# A nanobody against the strands and loops of Gar1

An arginine on a loop of Gar1 reached past the starting nanobody's binding loops to form a salt bridge with its framework. Nearby strands offered a mix of hydrophobic and charged side chains. The target was this H/ACA RNA-protein complex protein from Nitrososphaerota, possibly a single domain of it.

Target sequence: MEEVGTVLRRARSGMVIVKLKREPKEGQVLCDSKGRPVGKVVEVFGPVRSPYASLMPKTDRVEGLLGEKVFTRD

Starting nanobody: QVQLQESGGGLVQAGGSLRLSCAASGSNPVSYFIDWDRQAPGKQRELVATISYRGRIKYADSVKGRFTISRDNAKNTVYLQMNSLKPEDTAVYYCNAMSIDEGDELVVYWGQGTQVTVSS

This is the structural model for those sequences.
Amino acid sequence: MEEVGTVLRRARSGMVIVKLKREPKEGQVLCDSKGRPVGKVVEVFGPVRSPYASLMPKTDRVEGLLGEKVFTRD
Amino acid sequence: QVQLQESGGGLVQAGGSLRLSCAASGSNPVSYFIDWDRQAPGKQRELVATISYRGRIKYADSVKGRFTISRDNAKNTVYLQMNSLKPEDTAVYYCNAMSIDEGDELVVYWGQGTQVTVSS
């Protein structure tokens, strides 16, 4: 698994906001450190030097993920 | 820093329409998510509608089919078209915007609100 970024917060829409270390593909599913799905990338935004992503959640435990890393399988 | 200014509120008869605007200004007024909330007297603030930078939209169930959110990124302005208004839509309507400041941190800005009053 390759580290993509860190979960920062949940947007008012319900989307999970991630501060990116690596830019994922739109539609890619990101996982926690145990490989459990966190969410699907819906858009990448922010400045090129400091990008963010919004994820459609695939878990109801988002509050337990705040501050935690998210990964791809590659 | 970003400032948000709501406008377009007022008094309207039930069944009528209003168009709210939320204009962002400042040195770098790019807003990535913009939400409309409302708060009626004695009630908790509730989310009405949200729009992302690329136009992904979500509405509260109570306003679906009646309200339409849109944005004009060139003007840094978001609109809420409110049709078929009901007395229960009476509230102060607030916009808020999630933006990224010069230090690369997510920051949320709030407007001061605009009153919408729907008479029966």

All structures and binding effects here were computed, and none has been tested experimentally. Each candidate was built from, and compared with, the best sequence up to that point, called the working design. Mutations always refer to the nanobody, and numbering is sequential along each chain.

## Around Gar1's Glu43 and Arg9

R54K + V108D outperformed the starting design in silico. In CDR2, Lys54 gave up the arginine's salt bridge to Gar1's Glu26, but stayed against Glu43 and added a backbone hydrogen bond with it. In CDR3, Val108 had only grazed the target's Arg9, whereas Asp108 formed a salt bridge with it. That charge pairing was a plausible source of the gain, though it was not tested alone. Both mutations were kept.

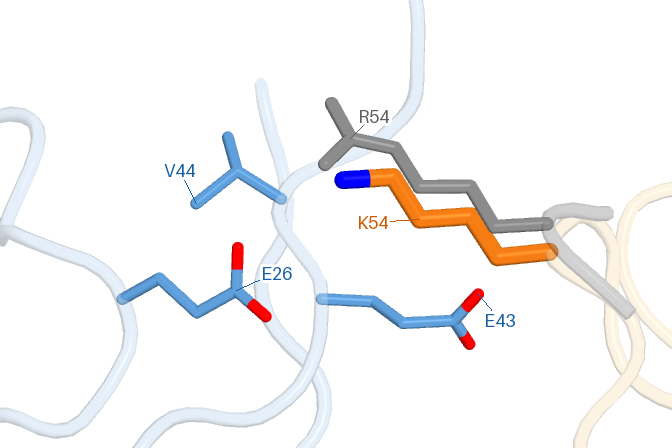
R54K near Gar1's Glu26, Glu43 and Val44, with the old side chain gray, the new one orange and target residues blue. Only one of the repeated predictions is pictured each time, with dashes for its possible hydrogen bonds; the text follows the consensus of the predictions, so the two can differ.

F33M + G55Y + K58N made no appreciable predicted difference. CDR1's Phe33 had lain against Gar1's Ala11, Ile17 and Phe45, while methionine only brushed Ala11 and Ser13. In CDR2, Tyr55 found no lasting partner, and Asn58 loosened the lysine's contact with Ser13. The thinner contacts did not explain the tie, and the working design stayed unchanged.

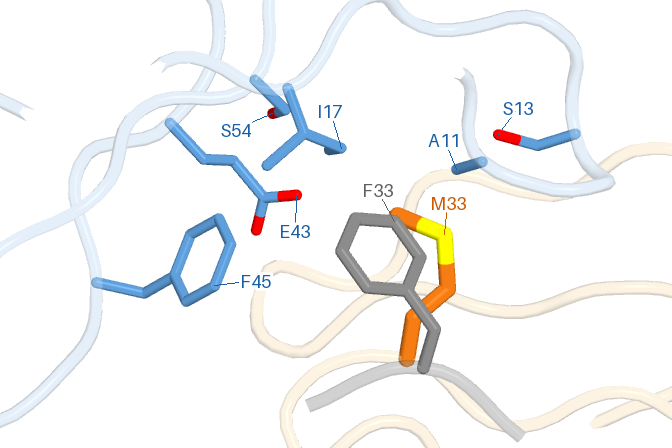
F33M among Gar1's Ala11, Ser13, Ile17 and Phe45.

## CDR3 and the Arg12 loop

D104Q + L106F + D108F was computed to be strongly unfavorable. Asp104 had formed a salt bridge with Gar1's Arg49, Leu106 had rested on Leu8 and Tyr52, and Asp108 had paired with Arg9. The mutant could not be placed reliably on the target. Removing acids while adding bulky rings may have spoiled both charge and fit, and the set was dropped.

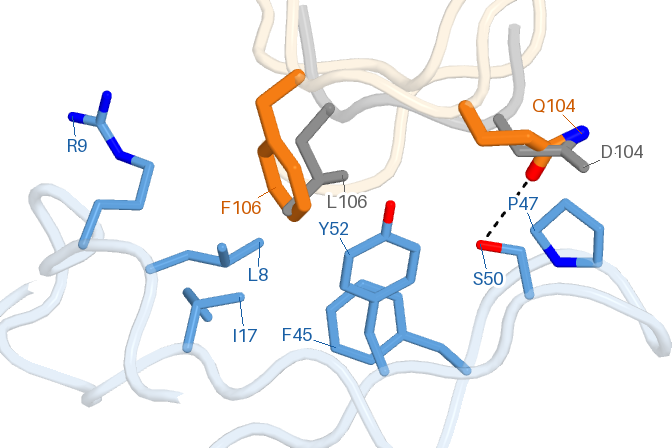
D104Q + L106F near Gar1's Leu8, Arg9, Ser50 and Tyr52.

With D35Y + T50L, the predicted effect was neutral, and neither was kept. CDR1's Tyr35 leaned on the target's Arg12 without the aspartate's salt bridge. CDR2's Leu50 reached Arg12 as well as Ser13, which threonine already touched. Extra packing may have offset the lost charge pair.

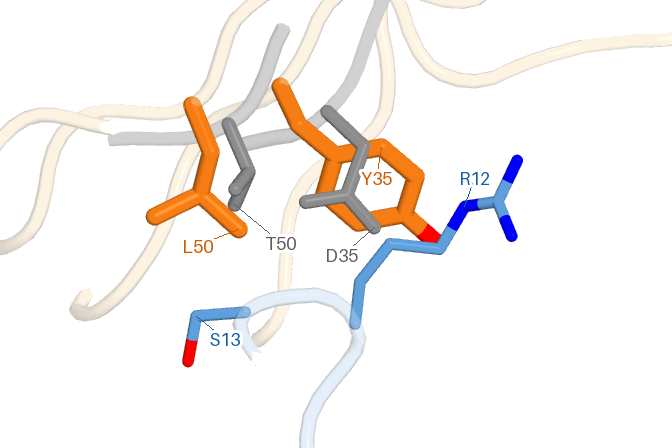
D35Y + T50L beside Gar1's Arg12 and Ser13.

D104N + E105D also tied with the working design in silico and was left behind. Asn104 retained the backbone hydrogen bonds with Gar1's Ser50 and Tyr52 but lost the salt bridge to Arg49. The shorter Asp105 no longer paired with the target's Lys19. These two charge pairs therefore appeared dispensable.

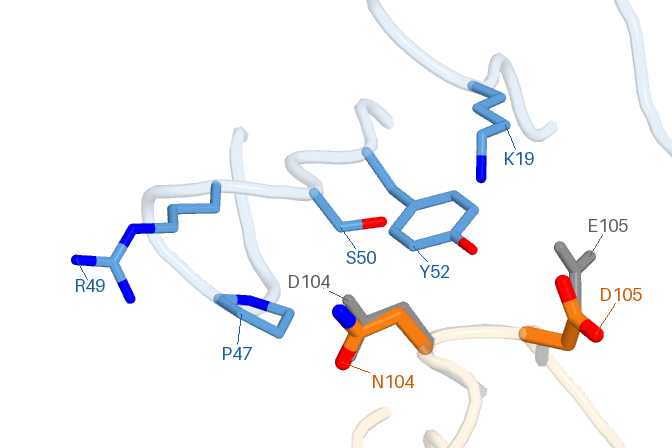
D104N + E105D near Gar1's Lys19, Arg49, Ser50 and Tyr52.

K58T + E105I + L106V was computed to be neutral and was not adopted. Thr58 only skimmed Gar1's Ser13, and Ile105 had no stable contact. Val106 stayed on Leu8 while exchanging Tyr52 for Arg9. The nanobody's Asp104 left Arg49 and took over the salt bridge to Lys19, perhaps compensating for the missing glutamate.

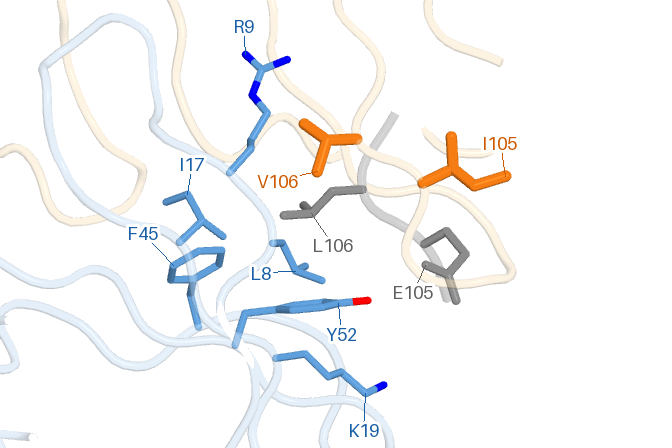
E105I + L106V near Gar1's Leu8, Arg9, Lys19 and Tyr52.

## Between Gar1's Arg9 and Arg12

The predicted effect of D35N + M98E was positive. Asn35 surrendered the salt bridge to the target's Arg12 and hardly touched it. In CDR3, Met98 had simply rested on Arg9 and Ala11. Glu98 formed a salt bridge with Arg9, packed against Ala11 and Arg12, and hydrogen-bonded to the Arg12 backbone. A long acid seemed well suited to this basic stretch, although its contribution was not isolated.

The nanobody also shifted: its Tyr32 gained a hydrogen bond to Gar1's Arg9, and its Phe33 moved off Ile17 and Phe45 toward Ser13. Both mutations entered the working design.

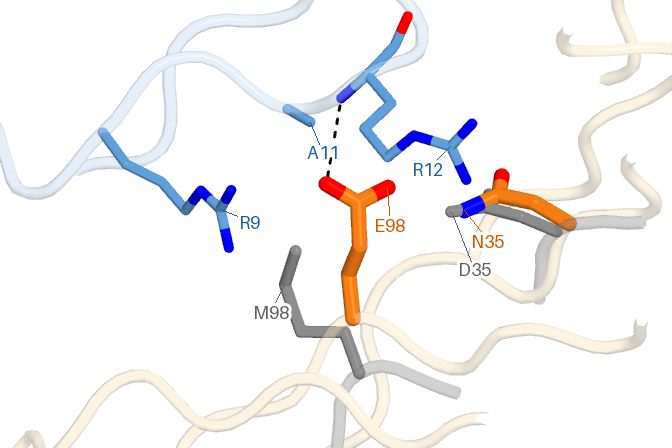
D35N + M98E beside Gar1's Arg9, Ala11 and Arg12.

N35D + Y53L + D108I underperformed badly in silico and was discarded. No dependable binding pose emerged. The mutations restored the acid at position 35, removed CDR2's Tyr53 ring from Gar1's Phe45, and eliminated the Asp108 salt bridge to Arg9. Both hydrophobic replacements for Asp108 had now accompanied a large setback, suggesting that this charge mattered, though other mutations were present each time.

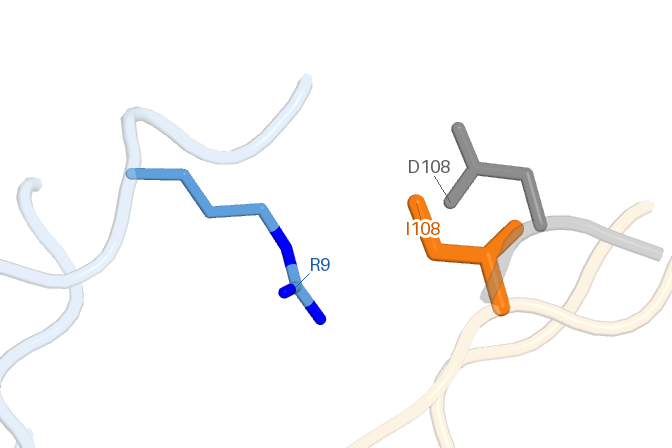
D108I beside Gar1's Arg9.

## The Glu43 and Phe45 strand

S52R + D101Y was computed to be unfavorable, so neither was retained. CDR2's Arg52 replaced serine's hydrogen bond to Gar1's Glu43 with a salt bridge. Tyr101, like the aspartate before it, scarcely met the target's Tyr52. The contacts offered no clear explanation, but a new salt bridge was evidently no guarantee of a predicted gain.

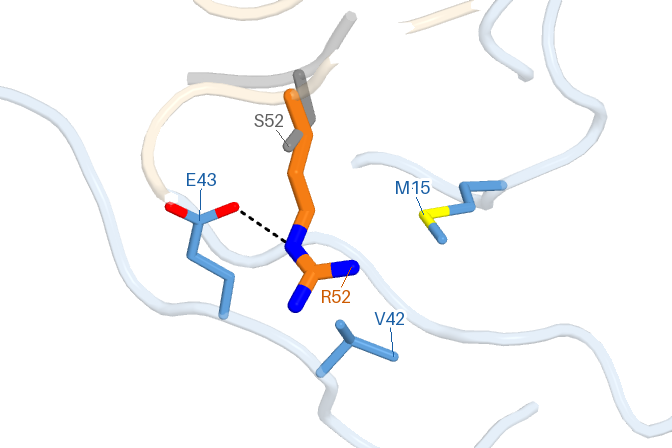
S52R near Gar1's Met15, Val42 and Glu43.

V30I + Y32F outperformed the working design in silico. In CDR1, the larger Ile30 kept valine's contacts with Gar1's Phe45 and Pro47 and traded Gly46 for Tyr52. Phe32 lost tyrosine's hydrogen bond to Arg9, but still lay against Arg9, Ile17 and Phe45 and added Ala11. Nonpolar side chains probably fitted this largely hydrophobic patch better. Both were carried forward.

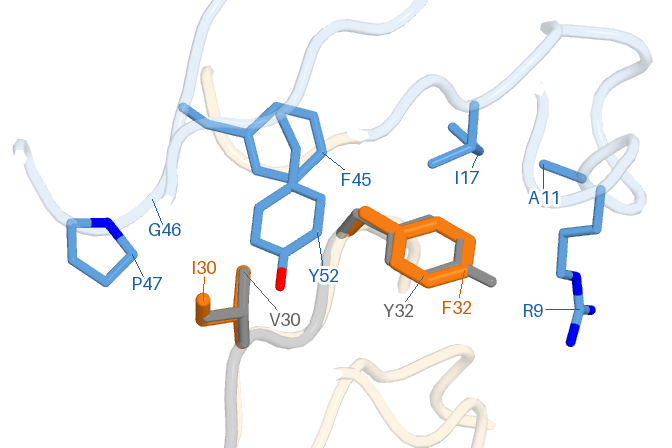
V30I + Y32F against Gar1's Arg9, Ile17, Phe45, Pro47 and Tyr52.

Y53L + R56N + G103D left predicted binding about the same and was set aside. Leu53 covered Gar1's Phe45 as tyrosine had. In CDR2, Asn56 exchanged arginine's packing on Val42 for a hydrogen bond to Glu43, while CDR3 position 103 remained without a firm partner. The nanobody's Ile30 and Phe32 also lost some packing.

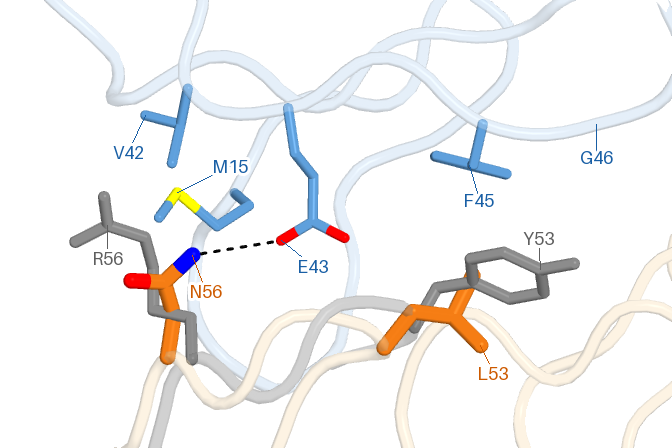
Y53L + R56N near Gar1's Val42, Glu43 and Phe45.

For S31L + R56N, the predicted effect was negative, and the pair was dropped. Neither serine nor leucine at CDR1 position 31 engaged the target steadily, and Asn56 again swapped Gar1's Val42 for Glu43. The nanobody's Phe32 slipped off Ala11 and its Tyr53 off Phe45, so the cost may have been indirect.

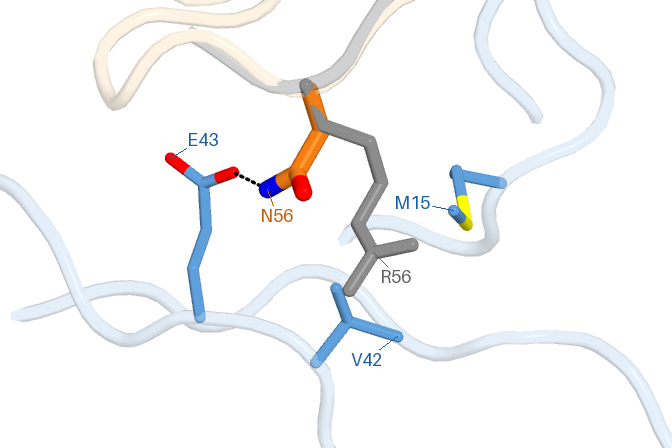
R56N beside Gar1's Met15, Val42 and Glu43.

S31L + Y53L + L106V was computed to be favorable. Leu31 still had no consistent contact, Leu53 held tyrosine's place on Gar1's Phe45, and Val106 touched Leu8 and Arg9 just as leucine had. The nanobody's Ile100 gained packing on Phe45, while some contacts elsewhere disappeared. These changes did not clearly account for the gain. Each mutation had appeared earlier in a neutral or unfavorable candidate, so context seemed to matter. All three joined the working design.

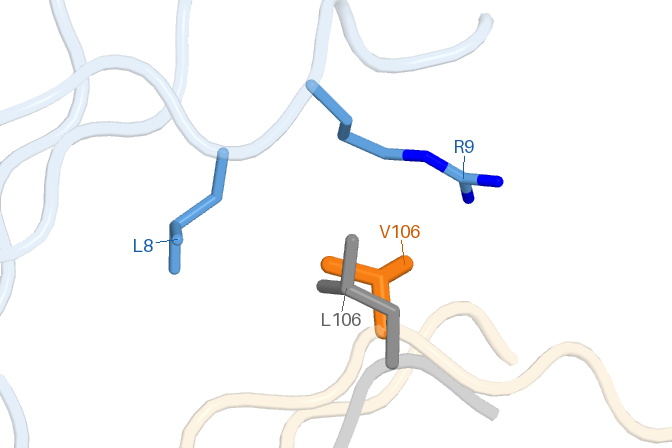
L106V against Gar1's Leu8 and Arg9.

## Beside Gar1's Met15 and Val42

F33I + R56L underperformed in silico and was not kept. Ile33 made only glancing contact with Gar1's Ala11, Ser13 and Met15, where phenylalanine had packed. In the working design, Arg56 now lay along Met15 and Val42 and formed a salt bridge with Glu43. Leucine touched the same residues but could not pair with the charge. Either loss could have contributed.

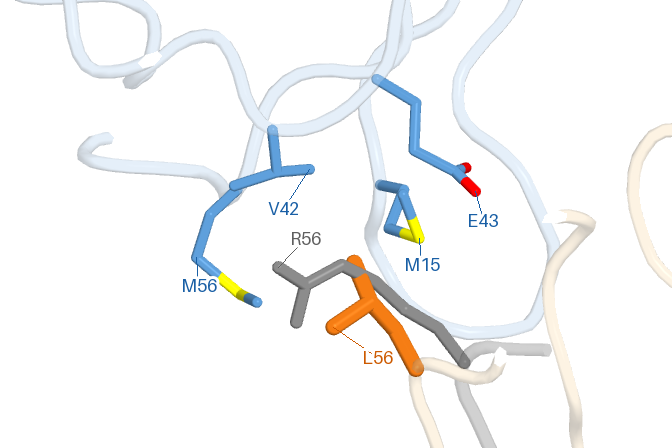
R56L near Gar1's Met15, Val42 and Glu43.

R56N + E102D + E105R had a neutral predicted effect and was passed over. Asn56 gave up the packing and salt bridge but hydrogen-bonded to Gar1's Glu43, and the nanobody's Lys54 regained its backbone hydrogen bond there. CDR3 positions 102 and 105 had no persistent contact before or after, which may explain why even a charge reversal was tolerated.

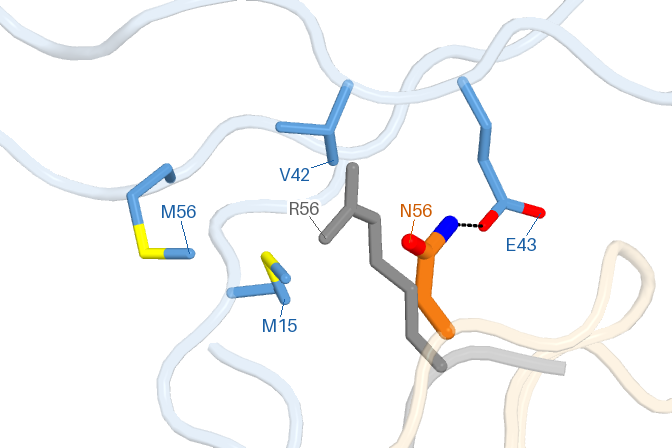
R56N among Gar1's Met15, Val42, Glu43 and Met56.

The predicted effect of I30T + R56F was strongly negative. The smaller, polar Thr30 lost isoleucine's hold on Gar1's Phe45 and Tyr52. Phe56 settled against the target's Met15 and Met56, abandoning Val42 and Glu43. The nanobody's Glu98 also lost its salt bridge to Arg9, so the disruption seemed to spread across the interface. Both mutations were rejected.

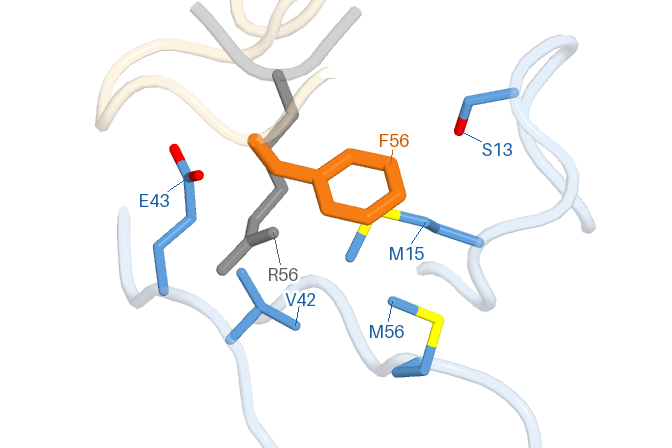
R56F near Gar1's Met15, Val42, Glu43 and Met56.

## The whole interface

The best design carried V30I + S31L + Y32F + D35N + Y53L + R54K + M98E + L106V + V108D. It far outperformed the starting nanobody in silico, and its interface was predicted with confidence.

Final nanobody: QVQLQESGGGLVQAGGSLRLSCAASGSNPILFFINWDRQAPGKQRELVATISLKGRIKYADSVKGRFTISRDNAKNTVYLQMNSLKPEDTAVYYCNAESIDEGDEVVDYWGQGTQVTVSS

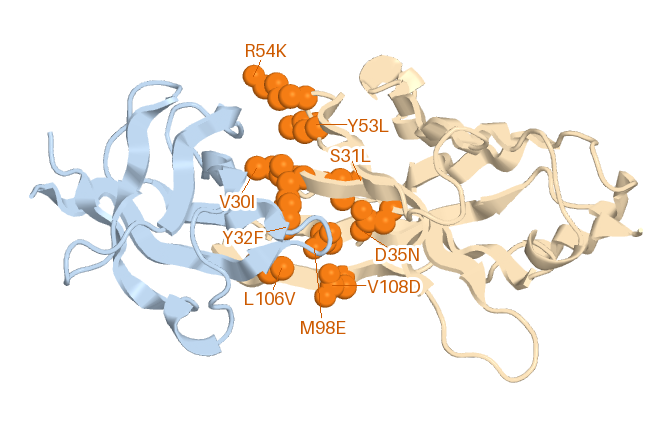
The final complex, with Gar1 pale blue, the nanobody pale orange and side chains that differ from the start shown as orange spheres.

Since mutations always came in groups, preferences at single positions remain inferences. The predictions favor acids at nanobody positions 98 and 108, both paired with Gar1's Arg9. The target's Arg12 was held by the nanobody's Asp37, Leu47, Asn96, Glu98 and Trp110, with no apparent need for an acid at 35.

Around Gar1's Ile17, Phe45 and Tyr52, the models favor hydrophobic side chains such as Ile30, Phe32, Leu53 and Ile100, with the nanobody's Val106 nearby on Leu8. The target's Glu43 appears to suit polar partners: a small serine at 52, lysine at 54, and arginine or, in some combinations, asparagine at 56.

The predictions argue most against combinations that put a hydrophobic residue at nanobody position 108 or 56, or a small polar one at 30. They also give no support to enlarging Ser52 to arginine just to gain a salt bridge.